# Fitting a minibinder to an Imm33-like domain

This site on a bacterial Imm33-like domain-containing protein posed a mixed chemical problem. Aromatic and aliphatic side chains lay among basic residues and acidic loops, so a binder had to cover nonpolar surface without stranding charged groups away from water.

Target sequence: MENSPYKEIQMDVCHRFRAPYYDCGWNLKLGISRNVRTGLLPIRGVRTPPENGTSGWYIWAGEEMSQAEDFFVPLHTRHIPHWCKIVIPYLGLAPGWRFIVTPDYEDVWHKDNTEE

Starting minibinder, 81 residues: NRRERRLRRIRRIREILRRLRRLLALLQARAAADYSYEQNFGSSGELSPSEFKILFVIKYIQIVEELIEEYEAELERLERQ

Predicted structure:
């Protein structure tokens, strides 16, 4: 918790979306697609329960999920600024939460919330 | 108008579900063909590259399954309006 330099920003996102704050796992690994480094948008994330040294985050780019070679690879969460810094404010969302973001757009929801 | 937006959303969700179901089938087939699904991760607390690869296939399948469920619930709600 004290090891995350972005806690305040992450709590701000949680407050805006009335979502519970959960530690982002700064010293844990997450799953991320290399396609986030290509400029492809939007950036999407889902958080599963933390396990096996992961924060439970899985992050990729694009409007559709690809069957191709865009497979999740492990990344230390603390290295995310070098890969995809736009997601950092959202990494404090709890397991069960999703995001979709671009520089101009954000949407955040829980998997069990179907409000339109 | 509202009816047209609802019908467009229904059509969009059906297309998304078709693609997600195809993706799920391909991921499951690849996992069965390429990897043993039964995993014993080491006690070290850090997974090897091969262990992460296996974990991430499992998680990718789970995420796609959850997305399908979410879209199916939304579709059901929209179709009952």
């Amino acid at each position: 918790m004290e090891n995350s330099p972005y806690k305040e920003i992450q709590m701000d996102v949680c407050h805006r979306f009335r979502a519970p704050y959960y530690d982002c796992g700064w010293n844990l690994k997450l799953g991320i697609s290399r396609n986030v480094r290509t400029g492809l948008l939007p950036i999407r994330g889902v958080r599963t329960p933390p396990e096996n040294g992961t924060s439970g985050w899985y992050i990729w780019a694009g409007e559709e999920m690809s069957q191709a070679e865009d497979f999740f690879v492990p990344l230390h969460t603390r290295h995310i600024p070098h890969w995809c810094k736009i997601v950092i404010p959202y990494l404090g969302l709890a397991p069960g939460w999703r995001f979709i973001v671009t520089p101009d757009y954000e949407d955040v929801w829980h998997k069990d919330n179907t409000e339109e | 108008n509202r009816r047209e937006r609802r019908l467009r959303r229904i059509r969009r969700i059906r297309e998304i579900l078709r693609r997600l179901r195809r993706l799920l089938a391909l991921l499951q087939a690849r996992a069965a063909a390429d990897y043993s699904y039964e995993q014993n991760f080491g006690s070290s607390g850090e997974l090897s590259p091969s262990e992460f690869k296996i974990l991430f296939v499992i998680k990718y399948i789970q995420i796609v399954e959850e997305l399908i469920e979410e879209y199916e619930a939304e579709l059901e709600r929209l179709e009952r309006q």

All structures and changes in binding were predicted by computation, and none was checked by experiment. Each mutant was made from the running best, initially the starting design, and compared with it.

## 1. Leu55Ser

Leu55Ser was predicted to reduce binding sharply. Leu55, in the binder's second helix, had only grazed the target's Glu51, Asn52, Thr54 and Tyr58, and serine kept no lasting contact. Leucine may have sheltered this edge of the interface or stabilized the helix, jobs that suit a small polar residue poorly. The mutation was dropped.

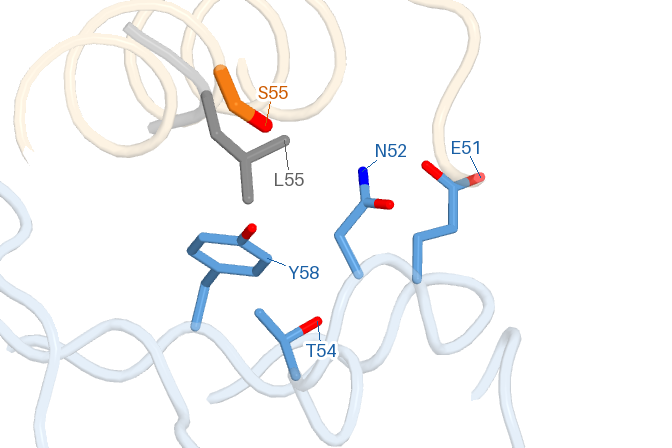
Leu55Ser, with the old side chain in gray, the new one in orange, and target residues Glu51, Asn52, Thr54 and Tyr58 in blue. The close-ups each come from a single predicted structure, whose polar contacts are dashed; the text follows the consensus of the predictions, so the two can differ.

## 2. Lys53Trp and Phe56Leu

Judged against the running best, the Lys53Trp/Phe56Leu mutant's modelled hold on the target was far looser. In the second helix, Phe56 had rested against the target's Gly31, Tyr58, Phe72, Val73 and Pro74. Leucine no longer reached Gly31, although Trp53 gained packing on the target's Asp70, Val73 and Pro74. Losing the ring at 56 plausibly outweighed that gain, but neither mutation was tested alone. Both were discarded.

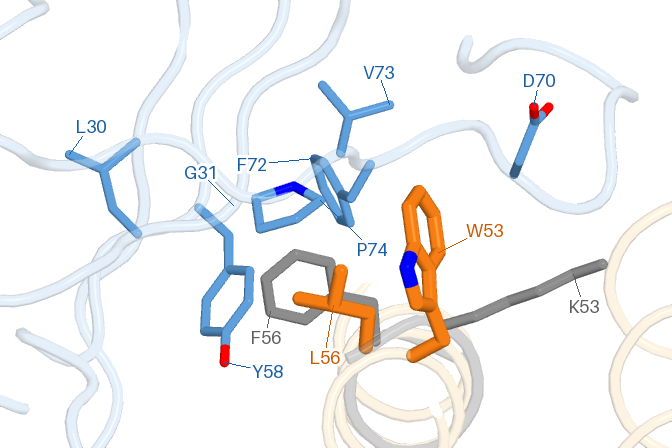
Phe56Leu and Lys53Trp, with target residues including Gly31, Tyr58, Asp70 and Pro74.

## 3. Leu26Thr and Phe56Trp

Leu26Thr with Phe56Trp was computed to be a severe impairment. Leu26, in the first helix, had lain against the target's Gln67. The mutant could not be placed reliably on the target, so its contacts were unknown. Tryptophan may have been too bulky for the space phenylalanine filled. Neither mutation was kept.

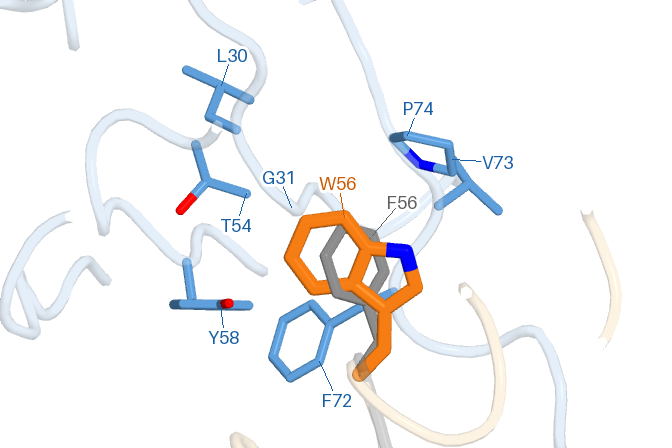
Phe56Trp among target residues including Gly31, Tyr58, Phe72 and Pro74.

## 4. Phe56Tyr and Ala73Leu

The binder bearing Phe56Tyr and Ala73Leu was expected to stick far worse than the running best. Tyr56 preserved the ring's packing and added a hydrogen bond to the backbone of the target's Leu30. Binder position 73, further along the helix, made no sustained contact before or after. Burying a hydroxyl may have cost more than the bond repaid, though Leu73 could have contributed. The pair was set aside.

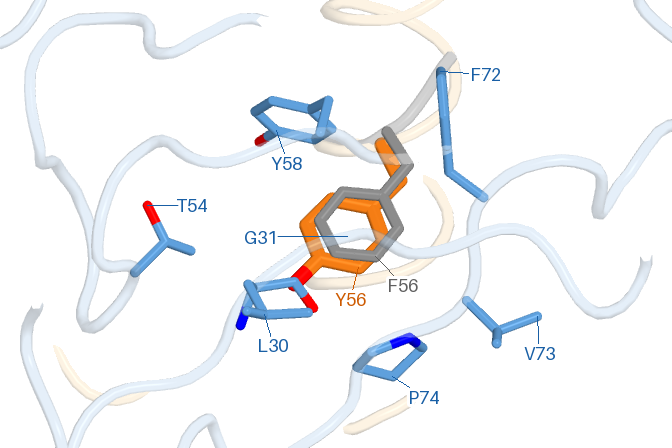
Phe56Tyr with target residues including Leu30, Gly31, Tyr58 and Phe72.

## 5. Leu55Pro

The prediction for Leu55Pro was much weaker binding. Leucine's light contacts gave way to a complex with no dependable arrangement. Proline lacks the amide hydrogen needed for helical hydrogen bonding and probably distorted the second helix. Leucine stayed.

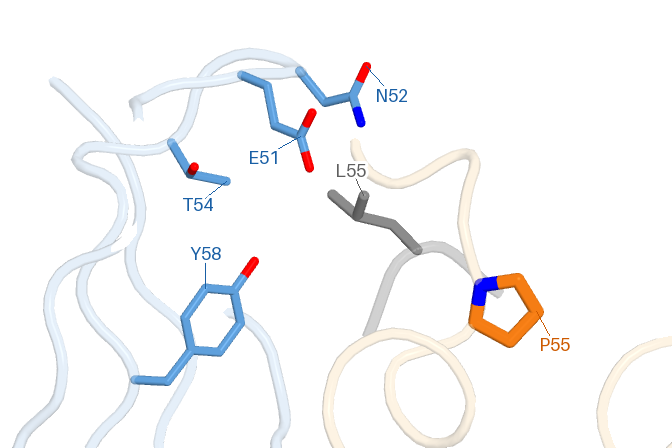
Leu55Pro beside target residues Glu51, Asn52, Thr54 and Tyr58.

## 6. Leu55Asn

Relative to the running best, Leu55Asn gave a far looser computed grip. Again, no trustworthy bound structure emerged. Asparagine is close to leucine in size but polar and less suited to helices, suggesting that bulk alone was insufficient here. The starting design remained the running best.

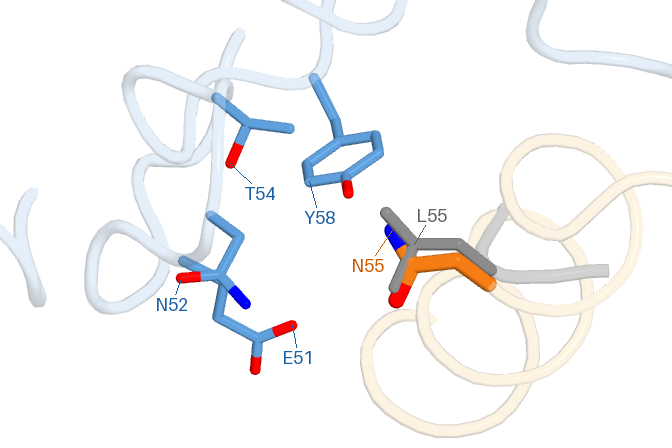
Leu55Asn beside target residues Glu51, Asn52, Thr54 and Tyr58.

## 7. Leu26Val and Phe52Tyr

Leu26Val with Phe52Tyr was a predicted improvement. Val26 still leaned on the target's Gln67, and Tyr52, in the second helix, met the target's Lys29 and Pro74 as phenylalanine had. A hydroxyl might suit this partly polar rim, but the unchanged contacts did not explain the gain or assign it to either mutation. Both entered the running best.

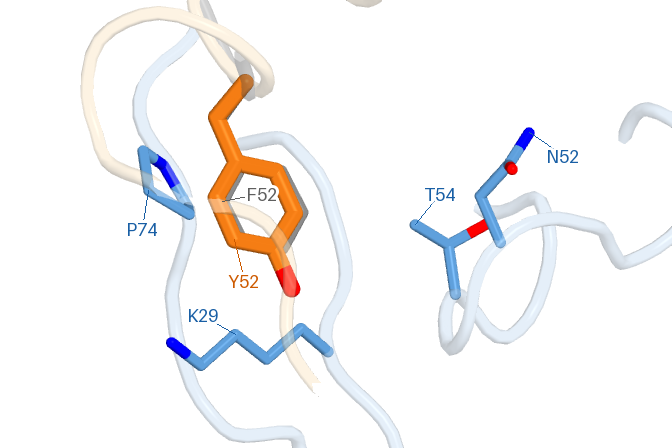
Phe52Tyr with target residues Lys29, Asn52, Thr54 and Pro74.

## 8. Val57Ala

The binder carrying Val57Ala was modelled as sticking better than the running best. Valine had brushed the target's Glu69, whereas alanine made no persistent contact. Alanine favors helices more than β-branched valine does, so it may have steadied the second helix. The mutation was carried forward.

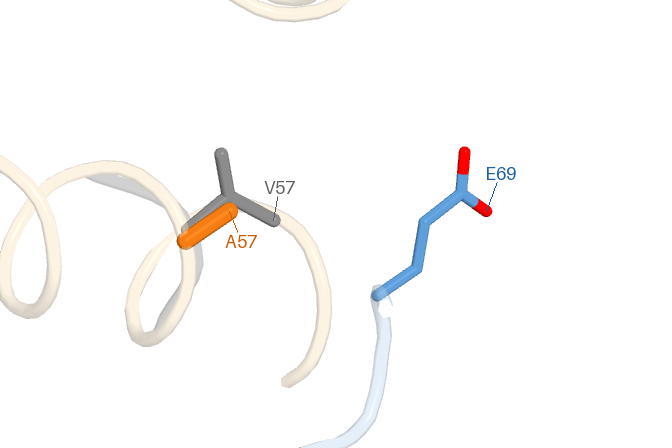
Val57Ala near target residue Glu69.

## 9. Arg30His and Phe56Ile

Arg30His with Phe56Ile was predicted to weaken binding greatly. In the first helix, Arg30 had formed a salt bridge with the target's Glu69 and a hydrogen bond to its Gln67 backbone, while histidine merely packed against Glu69. Ile56 lost the target's Gly31 and Val73, and polar contacts elsewhere disappeared. The result fitted a need for phenylalanine at 56, though histidine may have shared the blame. Neither was retained.

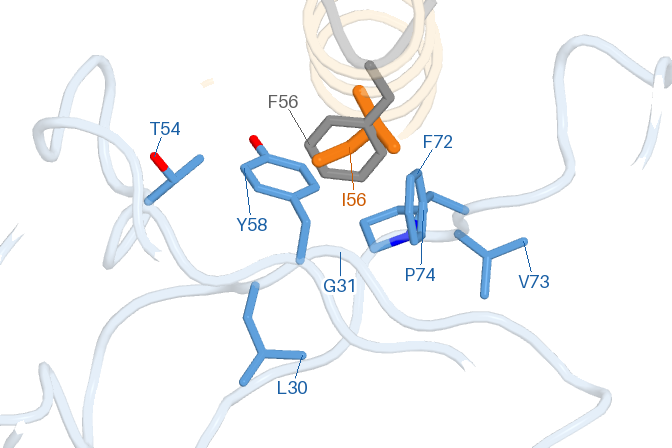
Phe56Ile among target residues including Gly31, Tyr58, Phe72 and Val73.

## 10. Leu23Tyr and Glu46Arg

Against the running best, the Leu23Tyr/Glu46Arg mutant's predicted hold was neither firmer nor looser. Tyr23, in the first helix, kept leucine's packing on the target's Met65 and Gln67 and added Ser66. In the binder's loop, reversing the charge at 46 removed a salt bridge to the target's Lys29. These effects may have cancelled, or both may have been small. The running best was unchanged.

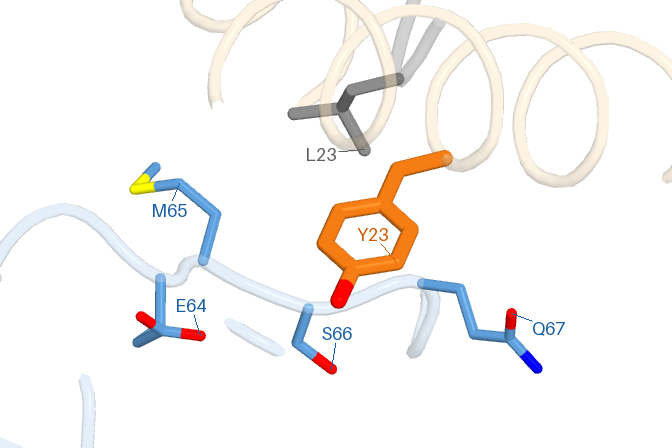
Leu23Tyr with target residues Glu64, Met65, Ser66 and Gln67.

## 11. Glu46Pro and Leu55Phe

Glu46Pro with Leu55Phe came out as a computed improvement. Phe55 settled against the target's Glu51 and Asn52, which leucine had only skimmed. Pro46 gave up the bridge to the target's Lys29 and lightly touched its Asn52 and Gly53. A broader nonpolar side chain probably covered this target loop better, and proline may have stiffened the binder's own loop, but their contributions were not separated. The binder's Tyr37 and Ala57 also gained contacts with the target's Glu69, while Arg30 lost its salt bridge there. This mutant became the running best.

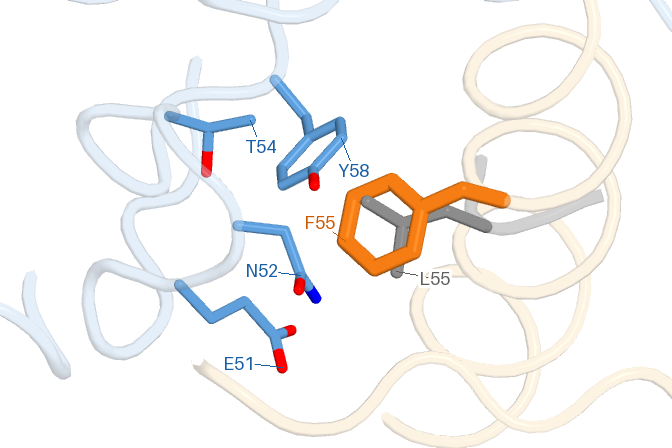
Leu55Phe beside target residues Glu51, Asn52, Thr54 and Tyr58.

## 12. Arg19Tyr and Phe41Met

With Arg19Tyr and Phe41Met, the binder was expected to stick worse than the running best. Arg19, in the first helix, had no stable contact by this stage, whereas tyrosine packed against the target's Met65 and hydrogen-bonded to its backbone. In the binder's loop, Met41 lost phenylalanine's faint contact with the target's Asn52. The binder's Tyr37 and Ala57 also let go of the target's Glu69, which may have outweighed the gains. Both mutations were dropped.

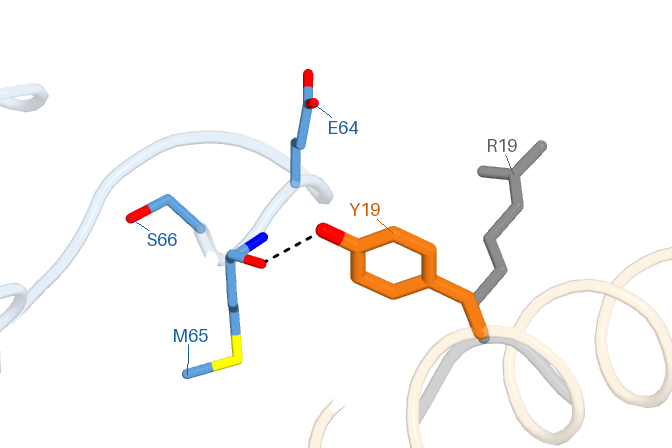
Arg19Tyr with target residues Glu64, Met65 and Ser66.

## 13. Gly42Ser

Gly42Ser was predicted to do essentially nothing to binding. The backbone of this loop glycine had hydrogen-bonded to the target's Asn52, and serine made no regular contact. The bond was presumably worth little, perhaps because water could replace it. Glycine was retained.

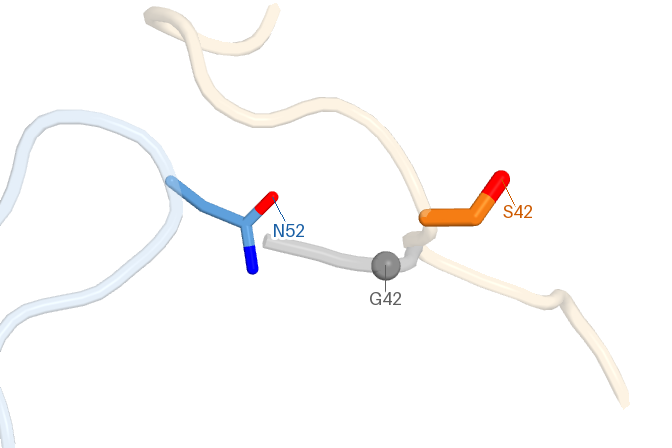
Gly42Ser near target residue Asn52.

## 14. Tyr71Arg

The Tyr71Arg mutant's modelled hold was about as firm as that of the running best. Tyr71, in the second helix, had hydrogen-bonded to the target's Arg44, while arginine found no steady partner. That bond appeared dispensable, and the flexible arginine may have avoided the like charge. The mutation was not adopted.

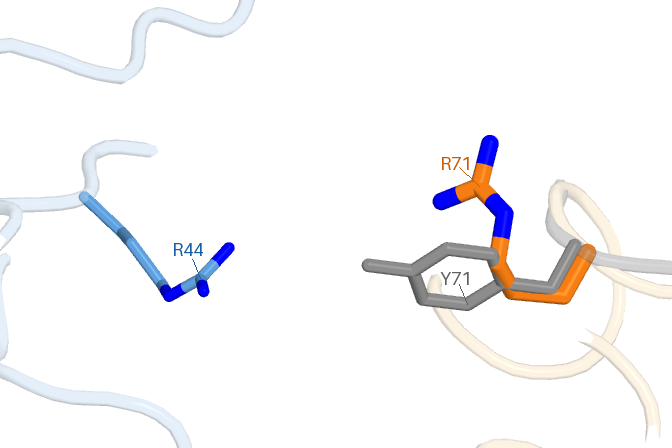
Tyr71Arg near target residue Arg44.

## 15. Arg19His and Tyr60Lys

Arg19His with Tyr60Lys was a predicted wash. In the second helix, Lys60 preserved tyrosine's packing on the target's Met65, Phe71 and Phe72 and its hydrogen bond to the Ser66 backbone, adding another to the Ala68 backbone. Lysine's hydrocarbon stem and polar tip apparently stood in for the ring and hydroxyl. His19 gained contacts with the target's Glu64 and Met65, while some packing elsewhere was lost. The running best stood.

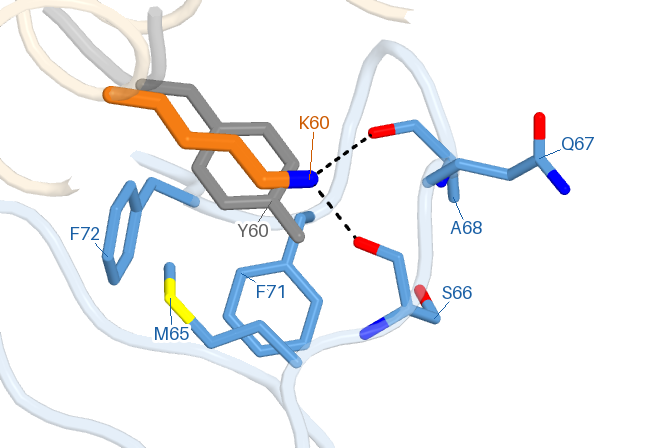
Tyr60Lys with target residues including Met65, Ser66, Ala68, Phe71 and Phe72.

## 16. Leu27His

The binder bearing Leu27His was computed to stick worse than the running best. Leu27, in the first helix, had scarcely met the target's Gln67. Histidine packed against it and hydrogen-bonded to the target backbone at Gln67 and Ala68. However, the binder's Tyr37 and Ala57 lost the target's Glu69, and the binder's Leu67 lost the target's Met65. Accommodating histidine may have displaced more useful contacts, and the mutation was dropped.

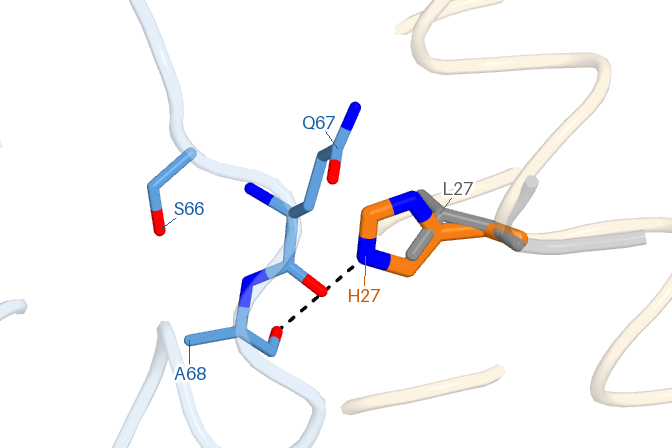
Leu27His with target residues Ser66, Gln67 and Ala68.

## The overall best design

The best design combined Leu26Val, Glu46Pro, Phe52Tyr, Leu55Phe and Val57Ala. It was predicted to bind far better than the start, and its interface was modelled with confidence.

Final sequence: NRRERRLRRIRRIREILRRLRRLLAVLQARAAADYSYEQNFGSSGPLSPSEYKIFFAIKYIQIVEELIEEYEAELERLERQ

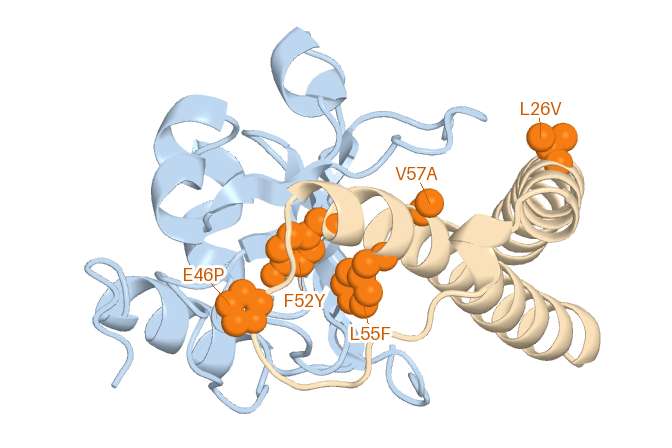
The whole final complex, with the target in pale blue, the binder in pale orange and side chains that differ from the start as orange spheres.

## What this target wants from a binder

The predictions favored a helix laying nonpolar side chains across the target's strands. Binder Phe56 covered the target's Gly31, Tyr58, Phe72, Val73 and Pro74, and binder Ile63 and Leu67 extended the packing to the target's Trp60. Every replacement of Phe56, aliphatic or aromatic, fared far worse, although each came with another mutation. Binder position 55 favored a large hydrophobic residue, leucine or phenylalanine, over serine, asparagine or proline. Alanine was preferred to valine at 57, position 52 carried an aromatic ring, and position 60 accepted tyrosine or lysine, each a nonpolar body with a polar tip.

Around this core, binder Lys59 paired with the target's Glu51, and binder Glu66 and Glu70 with its Arg98, though none of these was mutated. Polar contacts from binder positions 42, 46 and 71 appeared expendable. The predictions argued against disturbing Phe56, putting a small polar or helix-breaking residue at 55, or adding first-helix hydrogen bonds at the expense of existing contacts, such as that between binder Tyr37 and the target's Glu69.